User: What is the target, and where does the binder sit?

Model: It is a protein from Desulfovibrionales, annotated as an ABC transporter, and may be just one domain of it. The site combines a helix near the C-terminus, bearing hydrophobic and charged side chains, with neighbouring loops. Structures and outcomes here are computed rather than measured, with each effect judged by comparing predicted interfaces.

User: Here is the target: MRSFLCFFALVCLAACSTTSQHKPGDFQAPVQRGLEENSTIERPFQVNDPWEGFNRNMYHFNAQLDRYVYLPVVRVYEQVLPDSVQKGISNIFNNLKEIPIFVNSVLQGKAKKASVSLGRFIFNTTIGLGGIMDVLGNGGIPQENEDFGQTLGFWGVPPGPYLVLPVFGPSNMRDTAGLVPNAAMTLNPADFVFDGLSWTVRSSASLGVYAVWAVDARHQIKFRYYETGSPFEYQLVRFLYMKKRELDIAK

And the starting 69-residue minibinder: KKKKKKKKLLKKIKKETKIIISFLKISVYKQKKEAGEDNKELNKMIDSWSKIETKILKKFMKEAEKILQ

The two are predicted to dock like this:
């Protein structure tokens, strides 16, 4: 899910960098040109989006959430902290992602990805000072991309209907169901770190960590809703998401 | 074999992407006809949107080739 948003942003930035200028004050939802159900123009292929009305509303909700809440908080985070501190925070949280990447690589029988993920976790935790430094990444060994939605797809589970989640963005039924096990693979080890504290201190500390985690997660993602300005952005994002997930599973 | 499955997936993705690009061109033509010749600024915006989306889709096809090779 987050890798798709980064991938989409990179593809969009490359396509837009030479042709368009965004005006900061021009944020608005594109007008959906209604294709009547009885239009003489047939859709080019079947689209598994039975909840399109809900998904479009949620897409717009996510854009408003970004504009008025999420991105302003991220901007304050980026202005208050030095870049080196921001990078250290990102590296720590990315190091925790090695746990679900490893588990999912094993579940798919991908021994090389599992070995890379294990090696990255061990070296970046020890030599990288608890994950603050991405030692193996700096050495040319980048983080792998695996999640439980991909594991389900590898096992043959079809994607199901397209679904835009509040906050999380584009998804489908399979990948949405995969979010819970994938989160459990990450959050249970994190909770083990907090077990040595009193309940009051543990509750306050974990709330603060999860808040910073959410801010860092958005900080790392360059995707912006309605950046293309096109009334067809919804259909484009839907197509790209579903095909990117097919690529992720095949990879 | 796994390489054969990847080739079939790439062929499918390329076909679907070309179909969407063609559909976009038809949609642009219809929108420009509805806007009329006198609305030059709207017609330029419609062309700009179409070019951006076509670029994104073509870039996606190239990235899919890299990933599956």
């Amino acid at each position: 899910m987050r890798s798709f948003l980064c991938f989409f942003a990179l593809v969009c930035l490359a396509a837009c960098s030479t042709t368009s200028q965004h005006k900061p004050g021009d944020f608005q939802a594109p007008v959906q040109r209604g294709l009547e159900e009885n239009s003489t123009i047939e859709r080019p292929f079947q689209v598994n989006d039975p909840w399109e009305g809900f998904n479009r509303n949620m897409y717009h909700f996510n854009a408003q959430l970004d504009r008025y809440v999420y991105l302003p908080v991220v901007r304050v985070y980026e202005q208050v902290l030095p870049d080196s501190v921001q990078k250290g925070i990102s590296n720590i949280f990315n190091n925790l992602k090695e746990i679900p990447i490893f588990v999912n690589s094993v579940l798919q029988g991908k021994a090389k990805k599992a070995s890379v993920s294990l090696g990255r976790f061990i070296f970046n935790t020890t030599i990288g000072l608890g994950g603050i430094m991405d030692v193996l990444g700096n050495g040319g060994i980048p983080q792998e991309n695996e999640d439980f939605g991909q594991t389900l797809g590898f096992w043959g589970v079809p994607p199901g209907p397209y679904l835009v989640l509040p906050v999380f963005g584009p998804s489908n039924m399979r990948d949405t169901a995969g979010l819970v096990p994938n989160a459990a693979m990450t959050l249970n080890p994190a909770d083990f770190v907090f077990d040595g504290l009193s309940w009051t201190v543990r509750s306050s500390a974990s709330l603060g960590v999860y808040a910073v985690w959410a801010v860092d997660a958005r900080h790392q993602i360059k995707f912006r809703y309605y950046e293309t300005g096109s009334p067809f952005e919804y259909q484009l994002v839907r197509f790209l998401y579903m095909k990117k997930r097919e690529l992720d599973i095949a990879k | 074999k796994k390489k054969k499955k990847k080739k079939k997936l790439l062929k499918k993705i390329k076909k679907e992407t070309k179909i969407i690009i063609s559909f976009l061109k038809i949609s642009v033509y219809k929108q420009k006809k509805e806007a009329g010749e006198d609305n030059k600024e709207l017609n330029k915006m419609i062309d700009s949107w179409s070019k951006i989306e076509t670029k994104i889709l073509k870039k996606f096809m190239k990235e899919a080739e890299k990933i599956l090779q």

How do they meet?

Model: The binder uses two helices. On the first, I20 lies against target F45 and F239, and E16 forms a salt bridge with target K243. On the second, W49 covers the target's G229–P231 loop, E53 hydrogen-bonds to S230, and L57, F60 and L68 follow the target helix from L236 to L247. Each trial is compared with the template, the best design so far.

User: What happens in the first trial, with E34D and L42E?

Model: The pair outperforms the starting design in silico and becomes the template. Neither binder position had a steady contact before. Now D34 grazes target R33, while the binder's E42 stays clear of the target. The contacts explain little, and neither mutation can be credited alone.

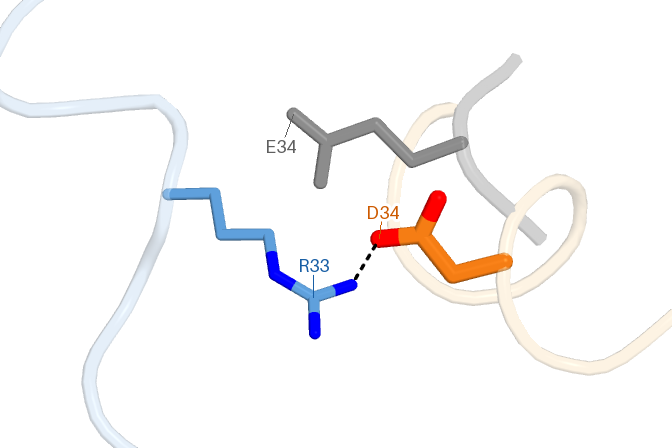
E34D near target R33, with the old side chain gray, the new one orange and target residues blue. The close-ups each come from a single predicted structure, whose polar contacts are dashed; the discussion ignores those that don't recur across predictions.

User: What about E53P with F60W?

Model: The modelled interaction is about unchanged, so the template stays. P53 still touches target S230 but gives up the hydrogen bond and the contact with L236. W60 keeps the phenylalanine's partners, target L240, K243 and L247, and adds K244. Binder W49 trades its packing against G229 and S230 for a backbone hydrogen bond to S230. Gains and losses may cancel.

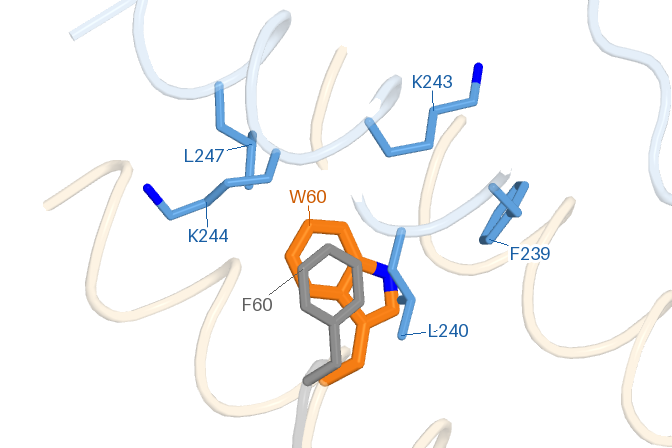
F60W among target F239, L240, K243, K244 and L247.

User: And K2Y together with Q31T?

Model: That variant underperforms in silico by a wide margin. Binder K2 only brushed target A250, and Y2 has no steady partner. Q31 lightly touched target P231 and F232, whereas T31 grazes R33. Elsewhere, binder F23 loses F232 and E53 loses L236. Those indirect losses may matter, but cannot be assigned to either mutation.

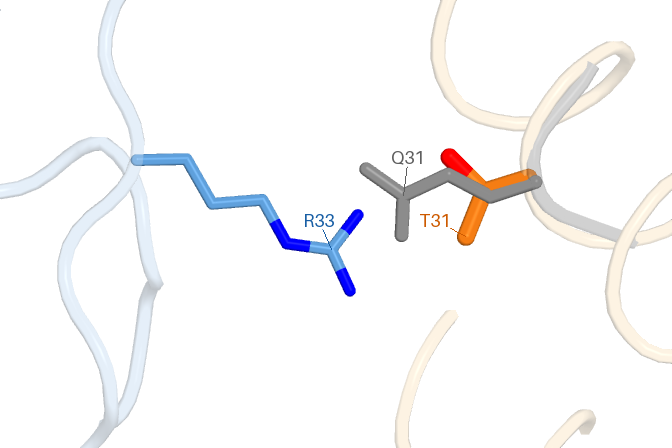
Q31T near target R33, with the old binder laid onto the new pose.

User: What does W49F do?

Model: The modelled interaction gets much weaker. Tryptophan spans target G229, S230, P231 and F232, while the smaller phenylalanine reaches only as far as P231. Binder L24 and S27 lose F232 as well. The larger ring therefore seems to hold together the packing around that target residue.

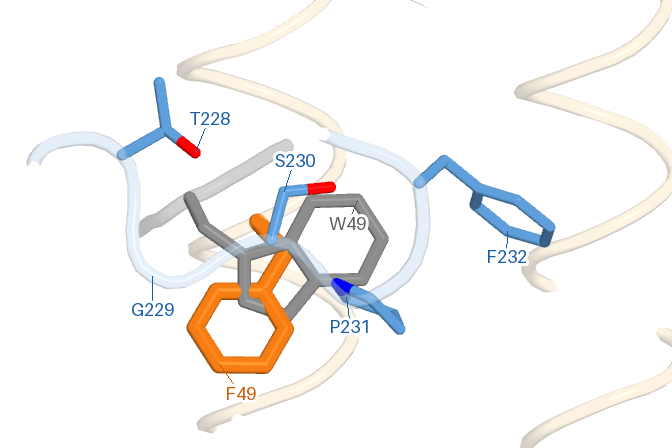
W49F against the target loop from T228 to F232.

User: How does E16K fare?

Model: It underperforms heavily in silico. K16 still lies against target F239, but the salt bridge to K243 gives way to two positive charges side by side. Binder L9 also loses target E246, and L24 loses F232. Reversing the charge probably unsettles the first helix.

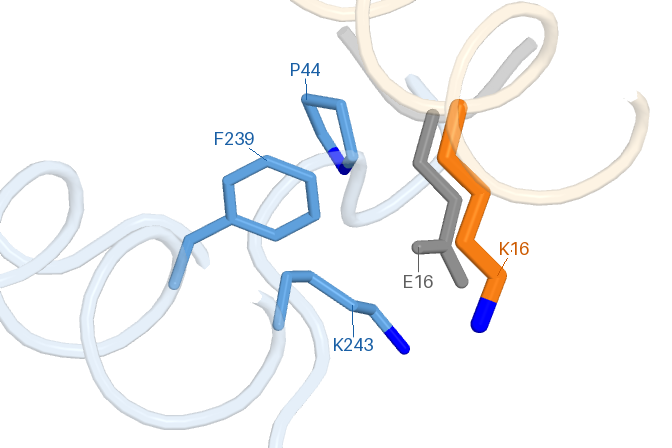
E16K beside target P44, F239 and K243.

User: The next trial combines I52F, E53G and L57W. What comes of it?

Model: A much weaker modelled interaction, with no reliable placement of the binder. In the template, I52 touches target T228, E53 hydrogen-bonds to S230, and L57 rests against L236 and F239. Larger rings could crowd these spots, and glycine both removes a side chain and destabilizes helices. Any of the three could be responsible.

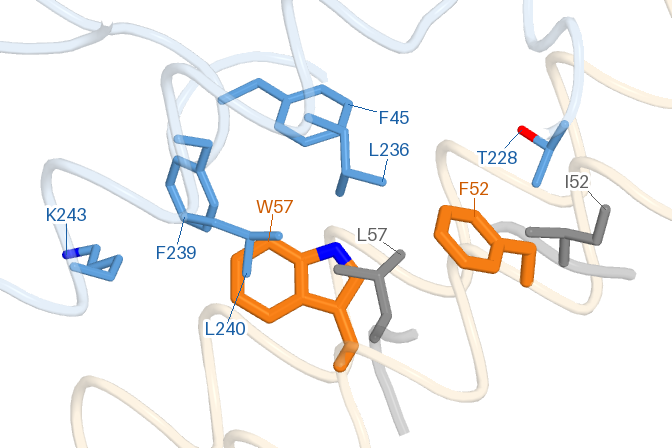
L57W and I52F with target F45, T228, L236, F239, L240 and K243.

User: What about L68P, near the binder's end?

Model: In silico it underperforms badly, and its position on the target becomes uncertain. L68 makes a hydrophobic contact with target L247. Proline has less reach and lacks the backbone hydrogen a helix needs, so it may disturb both that contact and the final turn.

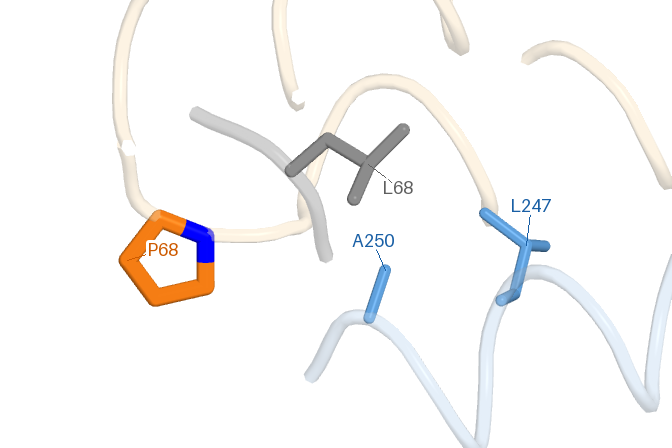
L68P near target L247 and A250, with the variant laid onto the earlier design's pose.

User: And E16N?

Model: The modelled interaction gets far weaker, and no dependable binding arrangement emerges. Asparagine is neutral, so it cannot replace glutamate's salt bridge to target K243. Together with E16K, this suggests that the position needs a negative charge, and that merely avoiding repulsion is not enough.

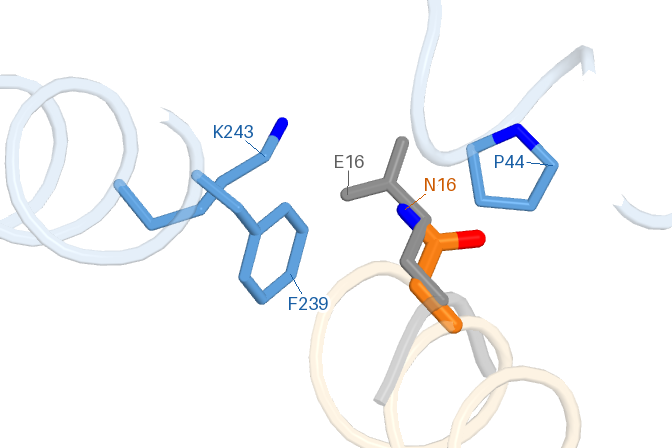
E16N near target P44, F239 and K243, with the variant laid onto the earlier design's pose.

User: What happens with I52L and E53R?

Model: They underperform sharply in silico. The binder shifts, and position 52 moves from target T228 to E227. R53 hydrogen-bonds to the T228 backbone instead of to S230 and leaves L236. Binder Q31 gains P231, but W49 loses S230 and P231, and L24 loses F232. The long arginine may pull the loop contacts out of register, though its effect is not separated from the leucine's.

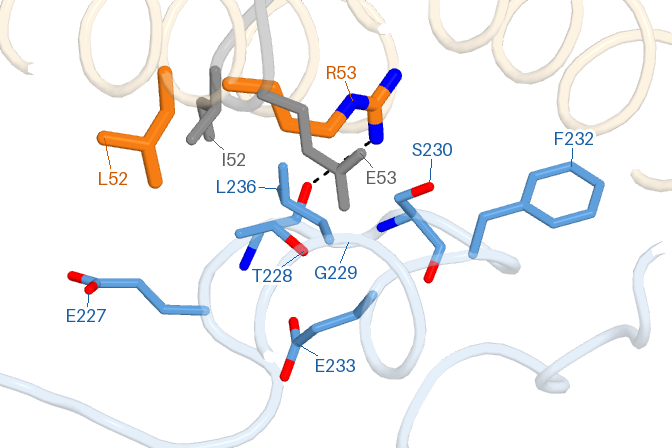
E53R and I52L among target E227, T228, S230, F232 and L236.

User: What does S22K do?

Model: The modelled interaction gets stronger, and K22 joins the template. Neither serine nor lysine here contacts the target steadily, though binder I19 gains a contact with target E42. Lysine favors helices more than serine does and might steady this stretch, but the contacts do not establish a cause.

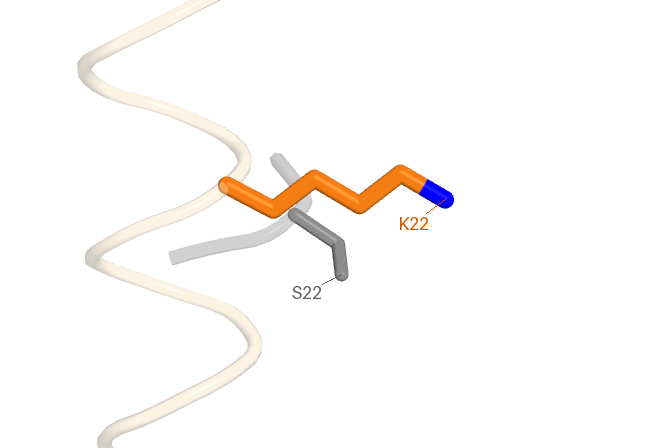
S22K, with no target residue close enough to be drawn.

User: How about I52K with I67T?

Model: They perform on a par with the template in silico and are not kept. K52 touches target T228 as isoleucine did, presumably through its carbon chain. T67 keeps target K251 and adds L247, while the binder shifts and its I13 and F60 lose L247. Both positions seem to tolerate some polarity, at least in this pairing.

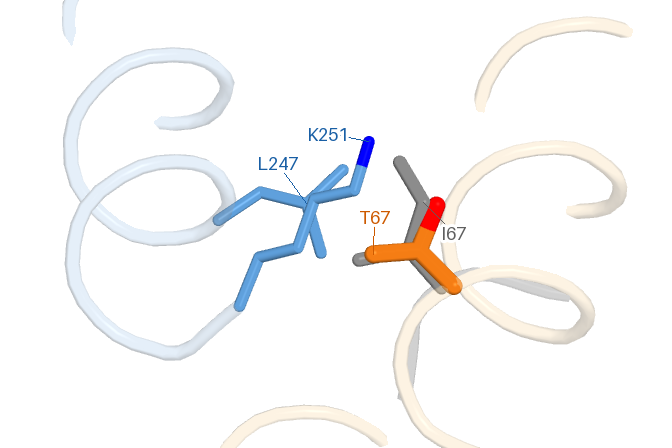
I67T beside target L247 and K251.

User: And K12Y, F60Y and I67D together?

Model: The modelled interaction is far weaker. Y12 replaces a like-charge encounter with target K243 by a hydrogen bond, and D67 adds a salt bridge to K251 and a contact with L247. But Y60 loses K244 and L247 while gaining F239, binder I13 loses L247, and W49 loses G229. Polar groups may suit this hydrophobic stretch poorly, although no single mutation can be blamed. New polar bonds do not guarantee a better prediction.

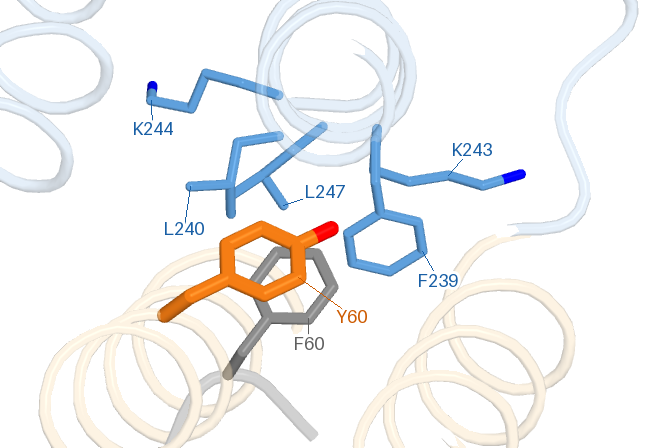
F60Y among target F239, L240, K243, K244 and L247.

User: What about K30E?

Model: It makes no appreciable difference in silico, so the template stands. Neither side chain has a steady target contact, which probably explains why the charge can be reversed here but not at position 16.

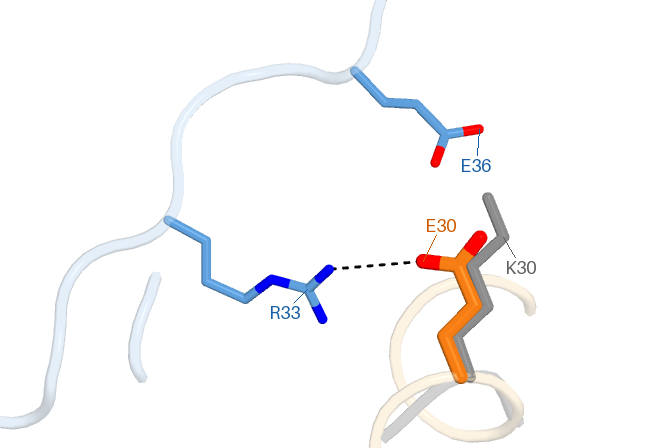
K30E near target R33 and E36, with the old binder laid onto the new pose.

User: What follows from E16D with T17E?

Model: The modelled interaction holds level, and the pair is not adopted. D16 preserves both the salt bridge to target K243 and the contact with F239. E17 gives up threonine's faint touch on F239. Binder E53 gains F232 and a hydrogen bond to the E233 backbone, while L57 loses L236. Aspartate is about the size of asparagine, so charge appears to count for more than length at position 16.

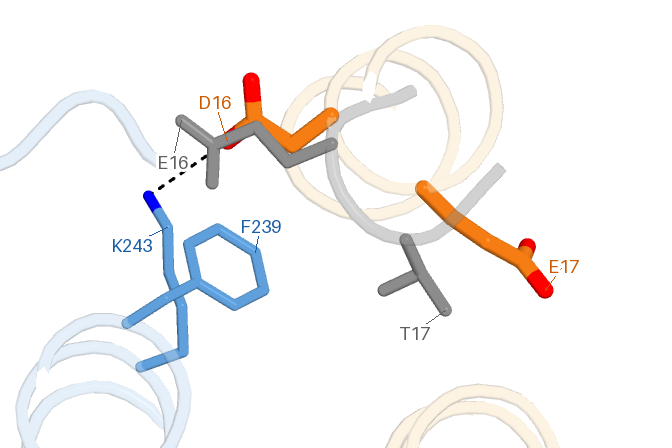
E16D and T17E beside target F239 and K243.

User: What about K30E, M45Y and E53D in one trial?

Model: This variant outperforms the template in silico, and all three mutations are carried forward. M45 had no steady partner, whereas Y45 lies against target H22 and G229 and hydrogen-bonds to the G229 backbone. D53 keeps the S230 hydrogen bond and the L236 contact, though it packs less against S230. E30 still has no steady contact, and binder I26 gains target L35. Since K30E alone changed little, the gain probably involves the other two. The tyrosine's new contacts are a plausible reason, but no variant isolates them.

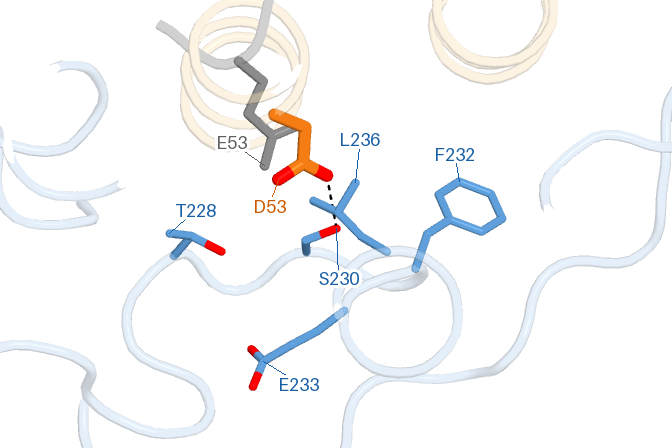
E53D among target T228, S230, F232, E233 and L236.

User: And I19V?

Model: The modelled interaction stays about the same, and the template keeps isoleucine. The smaller valine still reaches target P44. Binder I67 gains K244 while I26 loses L35. Either branched hydrophobic residue seems adequate here.

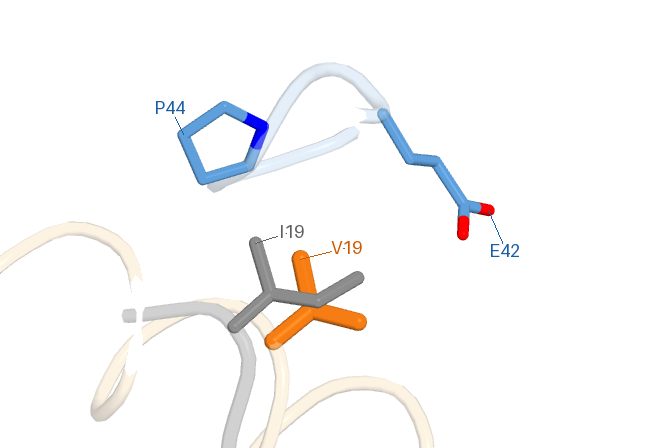
I19V near target E42 and P44.

User: Which design is best overall?

Model: The one carrying S22K, K30E, E34D, L42E, M45Y and E53D. It far outperforms the start in silico, and its interface is predicted with confidence.

Its sequence is: KKKKKKKKLLKKIKKETKIIIKFLKISVYEQKKDAGEDNKEENKYIDSWSKIDTKILKKFMKEAEKILQ

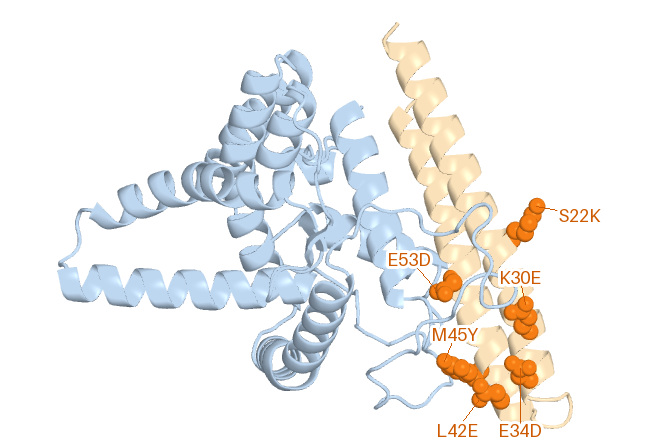
The final complex, with the target pale blue, the binder pale orange and side chains that differ from the start as orange spheres.

User: So what does this target want from a binder?

Model: The predictions favor an acidic residue at binder position 16, facing target K243, and tryptophan at 49, spanning G229 to F232. They favor hydrophobic side chains along both helices: I20, F23 and L24 around target P44, F45 and F232, and I13, L57, F60 and L68 along L236 to L247. Of those hydrophobic residues, only L68 is varied alone. The best design also has tyrosine at 45, reaching the G229 backbone, and aspartate at 53, hydrogen-bonding to S230, though the proline variant suggests that bond can be spared. Positions 19 and 30 allow some freedom.

The predictions argue against lysine or asparagine at 16, a smaller ring at 49 and proline at 68. With less certainty, because the mutations come in groups, they also disfavor glycine or arginine at 53, large rings at 52 and 57, and tyrosine at 60.